# Changes to a minibinder against a Roadblock/LAMTOR2 protein

The target was a Roadblock/LAMTOR2 domain-containing protein from *Streptomyces*.

Target sequence: MLAQNPGALVICDFLIGQEDVVVHTVATRERQAINPLAPAIQQQAGLDLEALSAYLKQAGEAGAGKPVVTASGNVAAVRLKLEGKGDAFLVVAVGDRPGAQDSARVSALAKALASQVR

Starting binder: GKLKVTISLKSDPSFKKEIELDPKDLDSDGFFKRNIKIIKPDGSLYGNISIKPFNLKDDTLTLYQKFNIGDFPLEIKIDYEPD

The two are predicted to dock like this:
Amino acid sequence: MLAQNPGALVICDFLIGQEDVVVHTVATRERQAINPLAPAIQQQAGLDLEALSAYLKQAGEAGAGKPVVTASGNVAAVRLKLEGKGDAFLVVAVGDRPGAQDSARVSALAKALASQVR
Amino acid sequence: GKLKVTISLKSDPSFKKEIELDPKDLDSDGFFKRNIKIIKPDGSLYGNISIKPFNLKDDTLTLYQKFNIGDFPLEIKIDYEPD
């Protein structure tokens, strides 16, 4: 799908304090910018295929700027409002495993990061 | 064209890095071979940036991102222009 949907994936992997913070940003010319992020979401949140499929649908249907946190609490995806045609998504993962984080904190971080991408 | 990455720290203008990535230098997974390591002034590692383009030859891309999520707030700007 990536070869048929022009765009870019930017991965920023930061160590902040003793926590890894990984931010994936995808901007694509066509819809479903979240799809290239599915493997990263699955790995970081520890989702099985059924949970991943449901999460991707939920996050894809949420309005831009509205983060959706995984049940694991450590991953949030948010659709971005960028100018022009296409689609864009940001995913933030905090910590190195499911259940390590307060979901409200991760949601707030995702929302803050999304408002700062243009 | 080439992809330009500007990394800066607003509180310290002398901490500014400008890096160009050549779209001809992709690895087998489609990422630019040159990762960008961000080293704090004290010598410690802050982070790593990897970029995977998807057929940007005839397009433009500009992304601006702030990372106000720790004690080292960074600004990262990524620009691509076709030749």
């Amino acid at each position: 799908m990536l070869a048929q949907n022009p765009g870019a994936l930017v991965i920023c992997d930061f160590l902040i304090g003793q926590e890894d913070v990984v931010v994936h940003t995808v901007a694509t010319r066509e819809r479903q910018a979240i799809n290239p992020l599915a493997p990263a979401i699955q790995q970081q949140a520890g989702l099985d295929l059924e949970a991943l499929s449901a999460y991707l649908k939920q996050a894809g249907e949420a309005g831009a700027g509205k983060p959706v946190v995984t049940a694991s609490g450590n991953v949030a995806a948010v659709r971005l409002k960028l100018e022009g045609k296409g689609d864009a998504f940001l995913v933030v993962a905090v910590g190195d495993r499911p259940g390590a984080q307060d979901s409200a904190r991760v949601s707030a971080l995702a929302k803050a990061l999304a408002s700062q991408v243009r | 064209g080439k992809l330009k990455v500007t990394i800066s720290l607003k509180s310290d203008p002398s901490f500014k890095k400008e890096i160009e990535l050549d779209p001809k230098d992709l690895d087998s997974d489609g990422f630019f071979k040159r990762n960008i390591k961000i080293i704090k002034p004290d010598g410690s590692l802050y982070g790593n940036i990897s970029i995977k383009p998807f057929n940007l030859k005839d397009d433009t891309l500009t992304l601006y991102q702030k990372f106000n999520i720790g004690d080292f707030p960074l600004e990262i700007k990524i620009d691509y222009e076709p030749d």

All structures and binding changes described here were predicted by computation, and none was observed in an experiment.

## G47F

Gly47, on binder strand 4, only grazed target Asp13 and Phe14. The mutant ranked higher than the start and became the reference, the best design so far and the basis for further changes. The new ring lay against target Phe14, probably covering nonpolar surface that glycine left exposed, although binder Tyr46 lost its packing there and its backbone hydrogen bond to target Leu15.

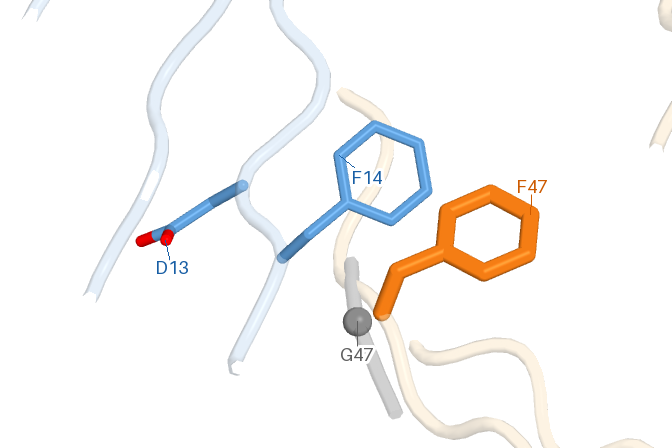
G47F beside target Asp13 and Phe14, with the old side chain gray, the new one orange and target residues blue. These views use one predicted model apiece and draw its polar contacts as dashes; a bond that most other predictions lack is treated as absent in the text.

## D59N/F67E

Binder loop residue Asp59 lightly touched target Pro6 and Arg29, while Phe67, on binder strand 5, sat against target Cys12, Phe14, Val23 and Leu113. The pair was predicted to be damaging and was dropped. Asn59 hydrogen-bonded to target Arg29, but Glu67 retained only target Phe14 and Leu113. A carboxylate in that hydrophobic patch was the likely cost, though the changes were not separated.

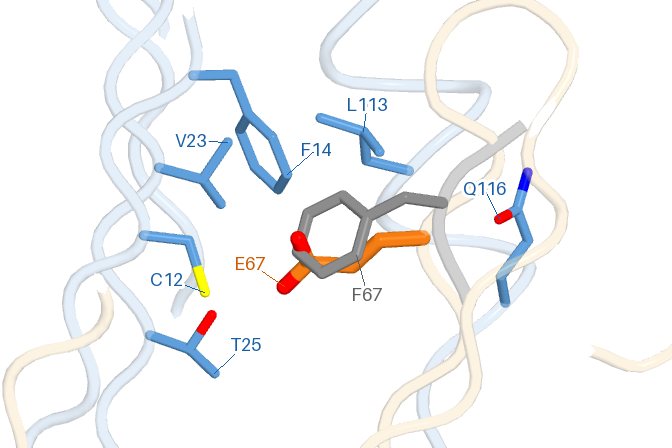
F67E among target Cys12, Phe14, Val23 and Leu113.

## I49M

Ile49, on binder strand 4, rested on target Val10 and Cys12. Methionine ranked lower, so isoleucine stayed. Met49 reached the same partners, and contacts elsewhere were both gained and lost, giving no clear explanation. A β-branched side chain may have supported the strand better.

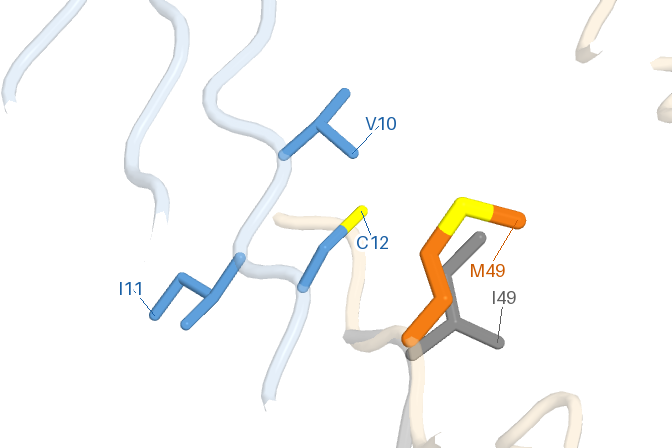
I49M opposite target Val10, Ile11 and Cys12.

## Y46H

In the reference, Tyr46 on binder strand 4 merely skimmed target Asp13, Phe14 and Leu15. Histidine was predicted to be tolerated, but was not adopted. It kept only a glancing contact with target Leu15, suggesting that this side chain contributed little.

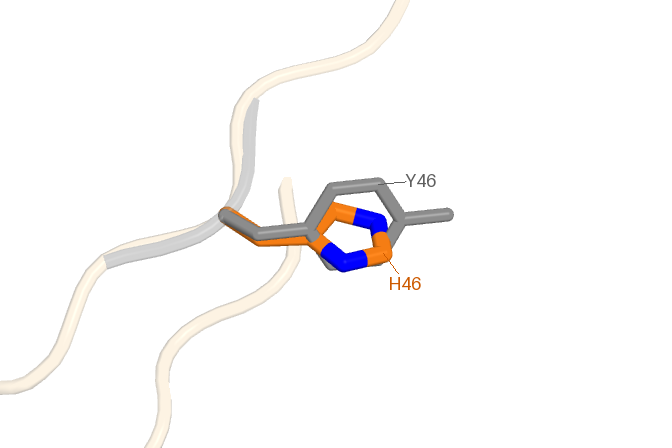
Y46H, with no target residue near enough to be drawn.

## P53L

Pro53, on binder strand 4, made marginal contact with target Gly7 and Ala8. Leucine was predicted to be advantageous and joined the reference. It settled against target Ala8, plausibly improving the nonpolar fit, and removing proline may also have eased the strand's geometry.

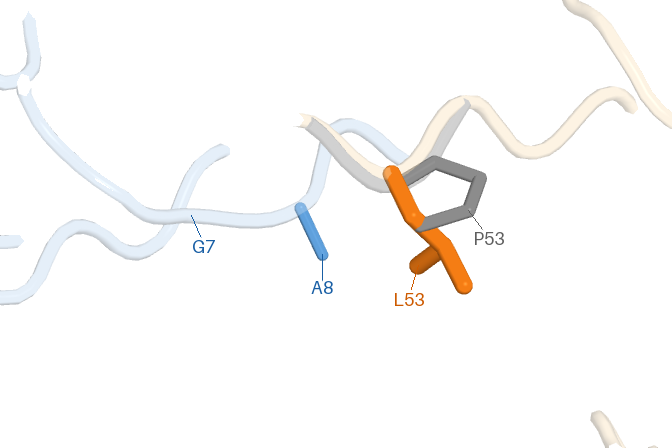
P53L next to target Gly7 and Ala8.

## K66L

Lys66, on binder strand 5, lay against target Gln116 and shared a backbone hydrogen bond with it, close to the like charge of target Arg118. The mutant ranked about level, and the reference stood. Leucine preserved both interactions and removed the charge, while binder Leu63 lost contact with target Thr25, perhaps offsetting any benefit.

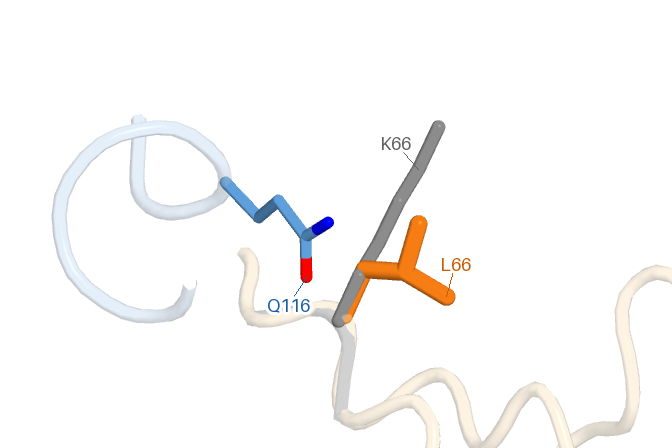
K66L beside target Gln116.

## K52L/L74A

Lys52, on binder strand 4, paired through its backbone with target Leu9, and Leu74, on binder strand 6, touched target Phe14. This mutant ranked far lower and was discarded. Leu52 kept the pairing and added packing on target Leu9, but Ala74 had no stable contact, and binder Phe31 came away from target Leu9 and Ile11. Lost hydrophobic cover probably mattered, though neither change could be blamed alone.

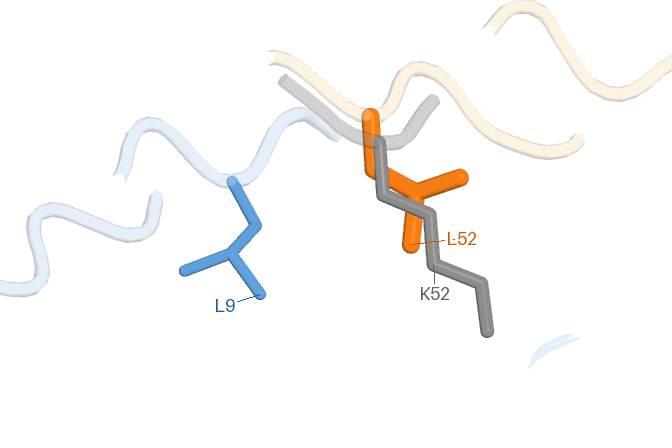
K52L beside target Leu9.

## F31W/S50N

Binder loop residue Phe31 covered target Leu9 and Ile11, while Ser50, on binder strand 4, met target Ile11 through packing and a backbone hydrogen bond. Together the changes were predicted to be damaging, and neither was kept. Trp31 held the same partners, whereas Asn50 retained only the hydrogen bond. Either that lost packing or the bulkier indole could have been responsible.

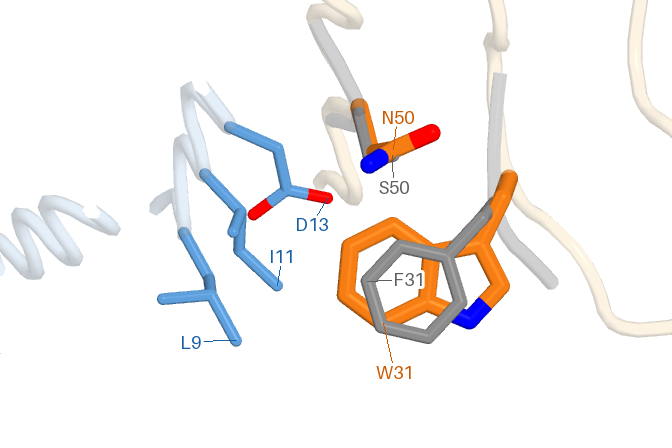
S50N and F31W near target Leu9, Ile11 and Asp13.

## L53F

The binder's Leu53 leaned on target Ala8. Phenylalanine ranked lower, leaving leucine in place. The ring found no additional partner, so the contacts did not explain the drop, but a rigid aromatic may have fitted this spot less comfortably.

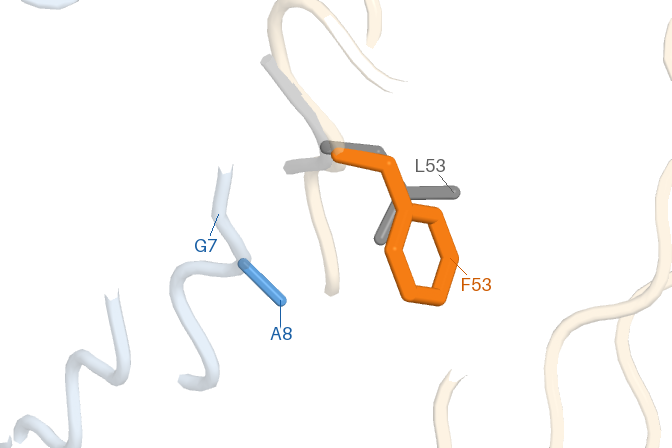
L53F next to target Gly7 and Ala8.

## S50T/L63A

Binder Ser50 paired with target Ile11, and Leu63, on binder strand 5, contacted target Thr25 and Val117. The combination was predicted to be severely damaging and was rejected. Thr50 kept serine's contacts, but Ala63 only brushed target Ala27, and binder Phe31 lost target Leu9 and Ile11. A gap left by the leucine was a plausible cause, although an effect of threonine could not be excluded.

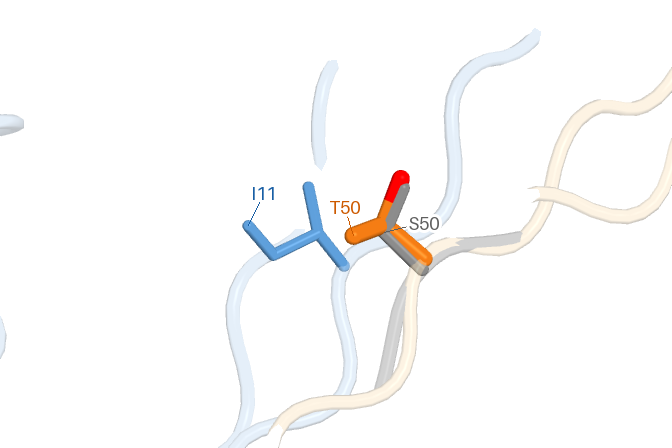
S50T opposite target Ile11.

## T62S/K66L

On binder strand 5, Thr62 scarcely reached target Arg118, and Lys66 engaged target Gln116 near that same arginine. The pair ranked higher, and both changes entered the reference. Ser62 remained peripheral, while Leu66 packed against target Gln116 without the backbone hydrogen bond. Relief of charge repulsion may have helped, but K66L alone had been neutral, so T62S apparently contributed in a way the contacts did not reveal.

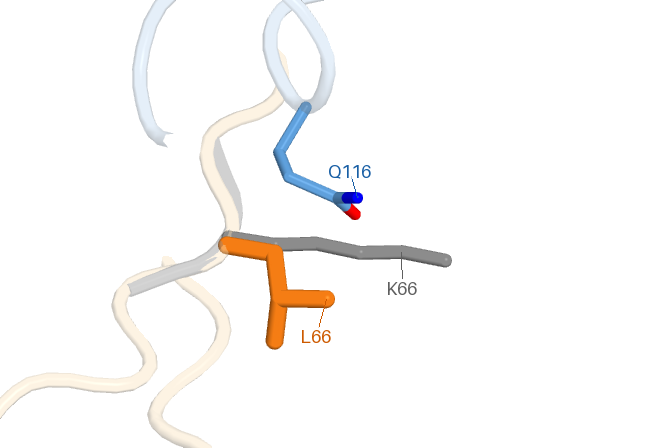
K66L, from the double mutant, beside target Gln116.

## F54Y

Phe54, on binder strand 4, spread over target Asn5, Pro6, Gly7, Ala8 and Thr28. Tyrosine was predicted to be tolerated, and the reference was unchanged. Tyr54 kept only the packing and backbone hydrogen bond with target Gly7, hinting that the main-chain pairing mattered more than the ring's wider reach.

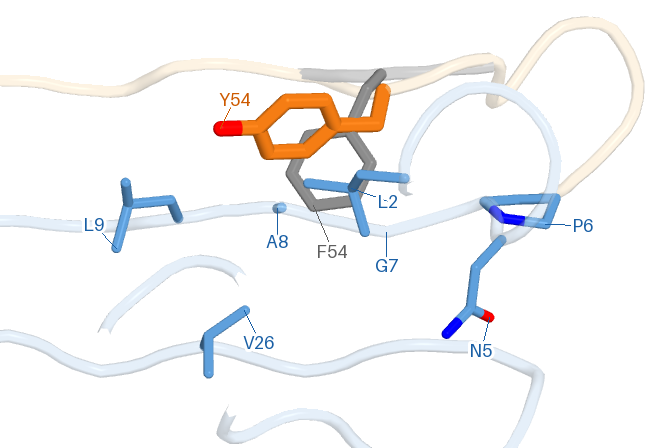
F54Y among target Asn5, Pro6, Gly7 and Ala8.

## I76V

Ile76, on binder strand 6, was just within reach of target Cys12. Valine ranked about the same and was not retained. It made no persistent target contact, but there had presumably been little to lose.

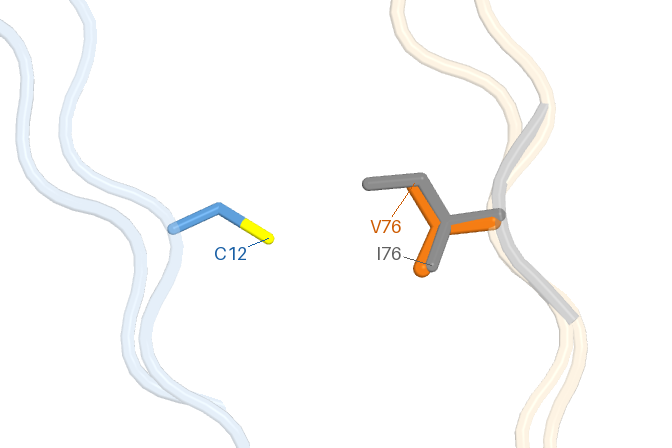
I76V near target Cys12.

## F47R/S50W

Binder Phe47 lay on target Phe14, and binder Ser50 on target Ile11. The mutant ranked far below the reference and was set aside. Arg47 formed salt bridges with target Asp13 and Asp20 but abandoned Phe14, while Trp50 kept serine's contacts. The new charge pairs seemingly could not compensate for lost aromatic packing, the bulk of tryptophan, or both.

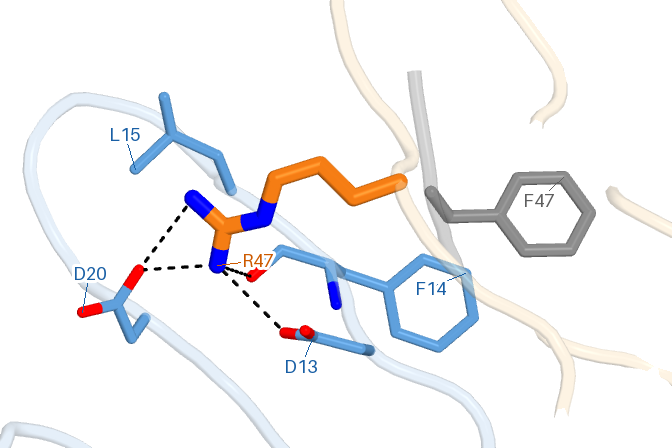
F47R among target Asp13, Phe14, Leu15 and Asp20.

## L53R/F67N

Binder Leu53 touched target Ala8, and binder Phe67 covered target Cys12, Phe14, Val23 and Leu113. These changes were predicted to be highly damaging and went no further. Arg53 only grazed target Gly7 and Ala8, and Asn67 left the hydrophobic patch to hydrogen-bond with target Gln116. Both sites lost nonpolar packing, so either could have driven the fall.

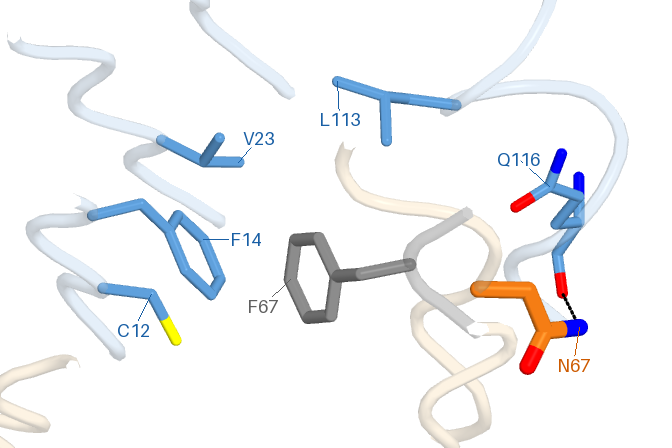
F67N with target Cys12, Phe14, Val23, Leu113 and Gln116.

## I51V/I69L

Ile51, on binder strand 4, contacted target Val10, and binder loop residue Ile69 met target Phe14 and Ile16. The pair was predicted to be tolerated, without displacing the reference. Val51 still reached target Val10, and Leu69 kept target Phe14 but lost Ile16. These conservative changes probably preserved the packing that counted.

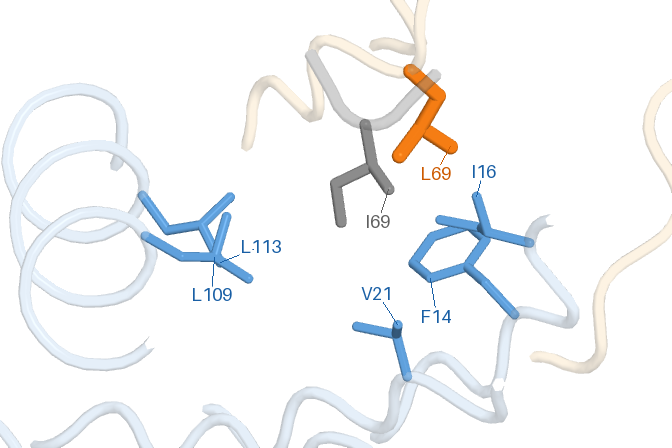
I69L near target Phe14, Ile16 and Leu113.

## F67Q

Here binder Phe67, seated on target Cys12, Phe14, Val23 and Leu113, was changed alone. Glutamine ranked lower and was not kept. Of those partners it held only Leu113. This supported the inference that the patch preferred a large nonpolar group, consistent with the double mutants carrying glutamate or asparagine here.

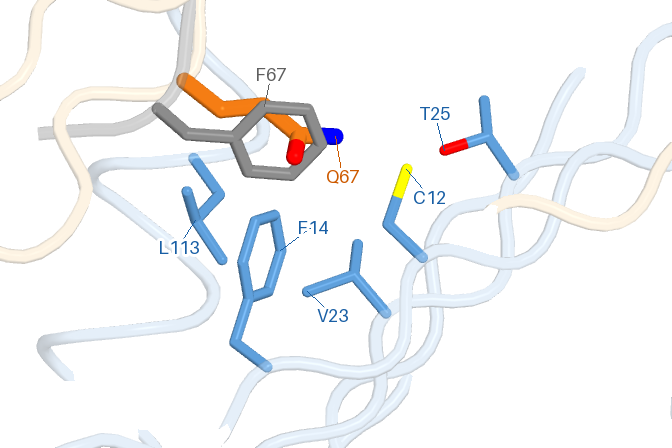
F67Q among target Cys12, Phe14, Val23 and Leu113.

## I78V

Ile78, on binder strand 6, made slight contact with target Val10. The ranking was essentially unchanged, and isoleucine stayed. Val78 packed against target Val10 and binder Leu63 regained target Thr25, adjustments apparently too small to matter.

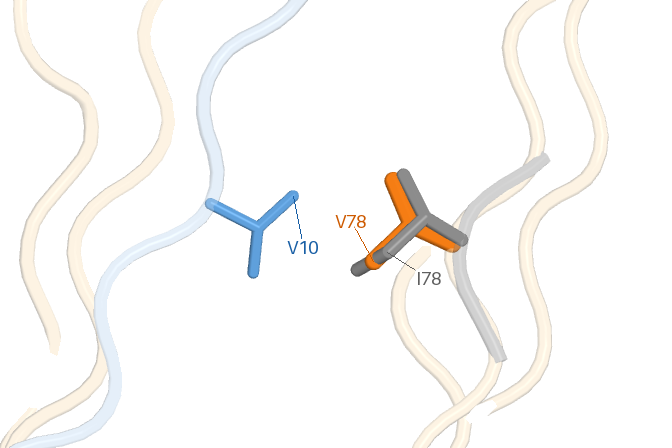
I78V beside target Val10.

## The design with G47F/P53L/T62S/K66L

The best design overall carried G47F, P53L, T62S and K66L. It ranked far higher than the start, and its interface was predicted with confidence.

Final binder: GKLKVTISLKSDPSFKKEIELDPKDLDSDGFFKRNIKIIKPDGSLYFNISIKLFNLKDDTLSLYQLFNIGDFPLEIKIDYEPD

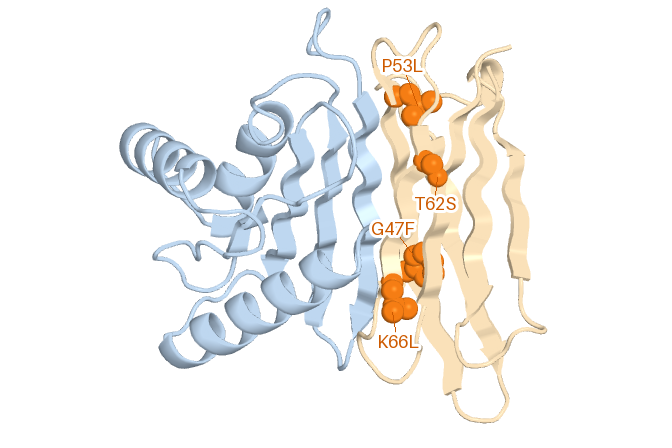
The final complex, with the target pale blue, the binder pale orange and side chains that differ from the start as orange spheres.

## What this target wanted from a binder

The predictions favored a binder strand pairing through residues 48, 50, 52 and 54 with the backbone of target Asp13, Ile11, Leu9 and Gly7, flanked by well-fitted nonpolar side chains. The clearest preferences were binder Phe47 against target Phe14, binder Ile49 over target Val10 and Cys12, binder Leu53 on target Ala8, and binder Phe67 on the patch around target Val23 and Leu113. Binder Ser62 and Leu66 were favored as a pair, while the case for keeping Phe31, Ser50, Leu63 and Leu74 rested only on double mutants.

Conservative changes at binder positions 46, 51, 54, 69, 76 and 78 were predicted to be tolerated. The predictions disfavored polar residues at 67, methionine at 49 and phenylalanine at 53, as well as mutants that cut interface leucines back to alanine or traded hydrophobic packing for hydrogen bonds and salt bridges.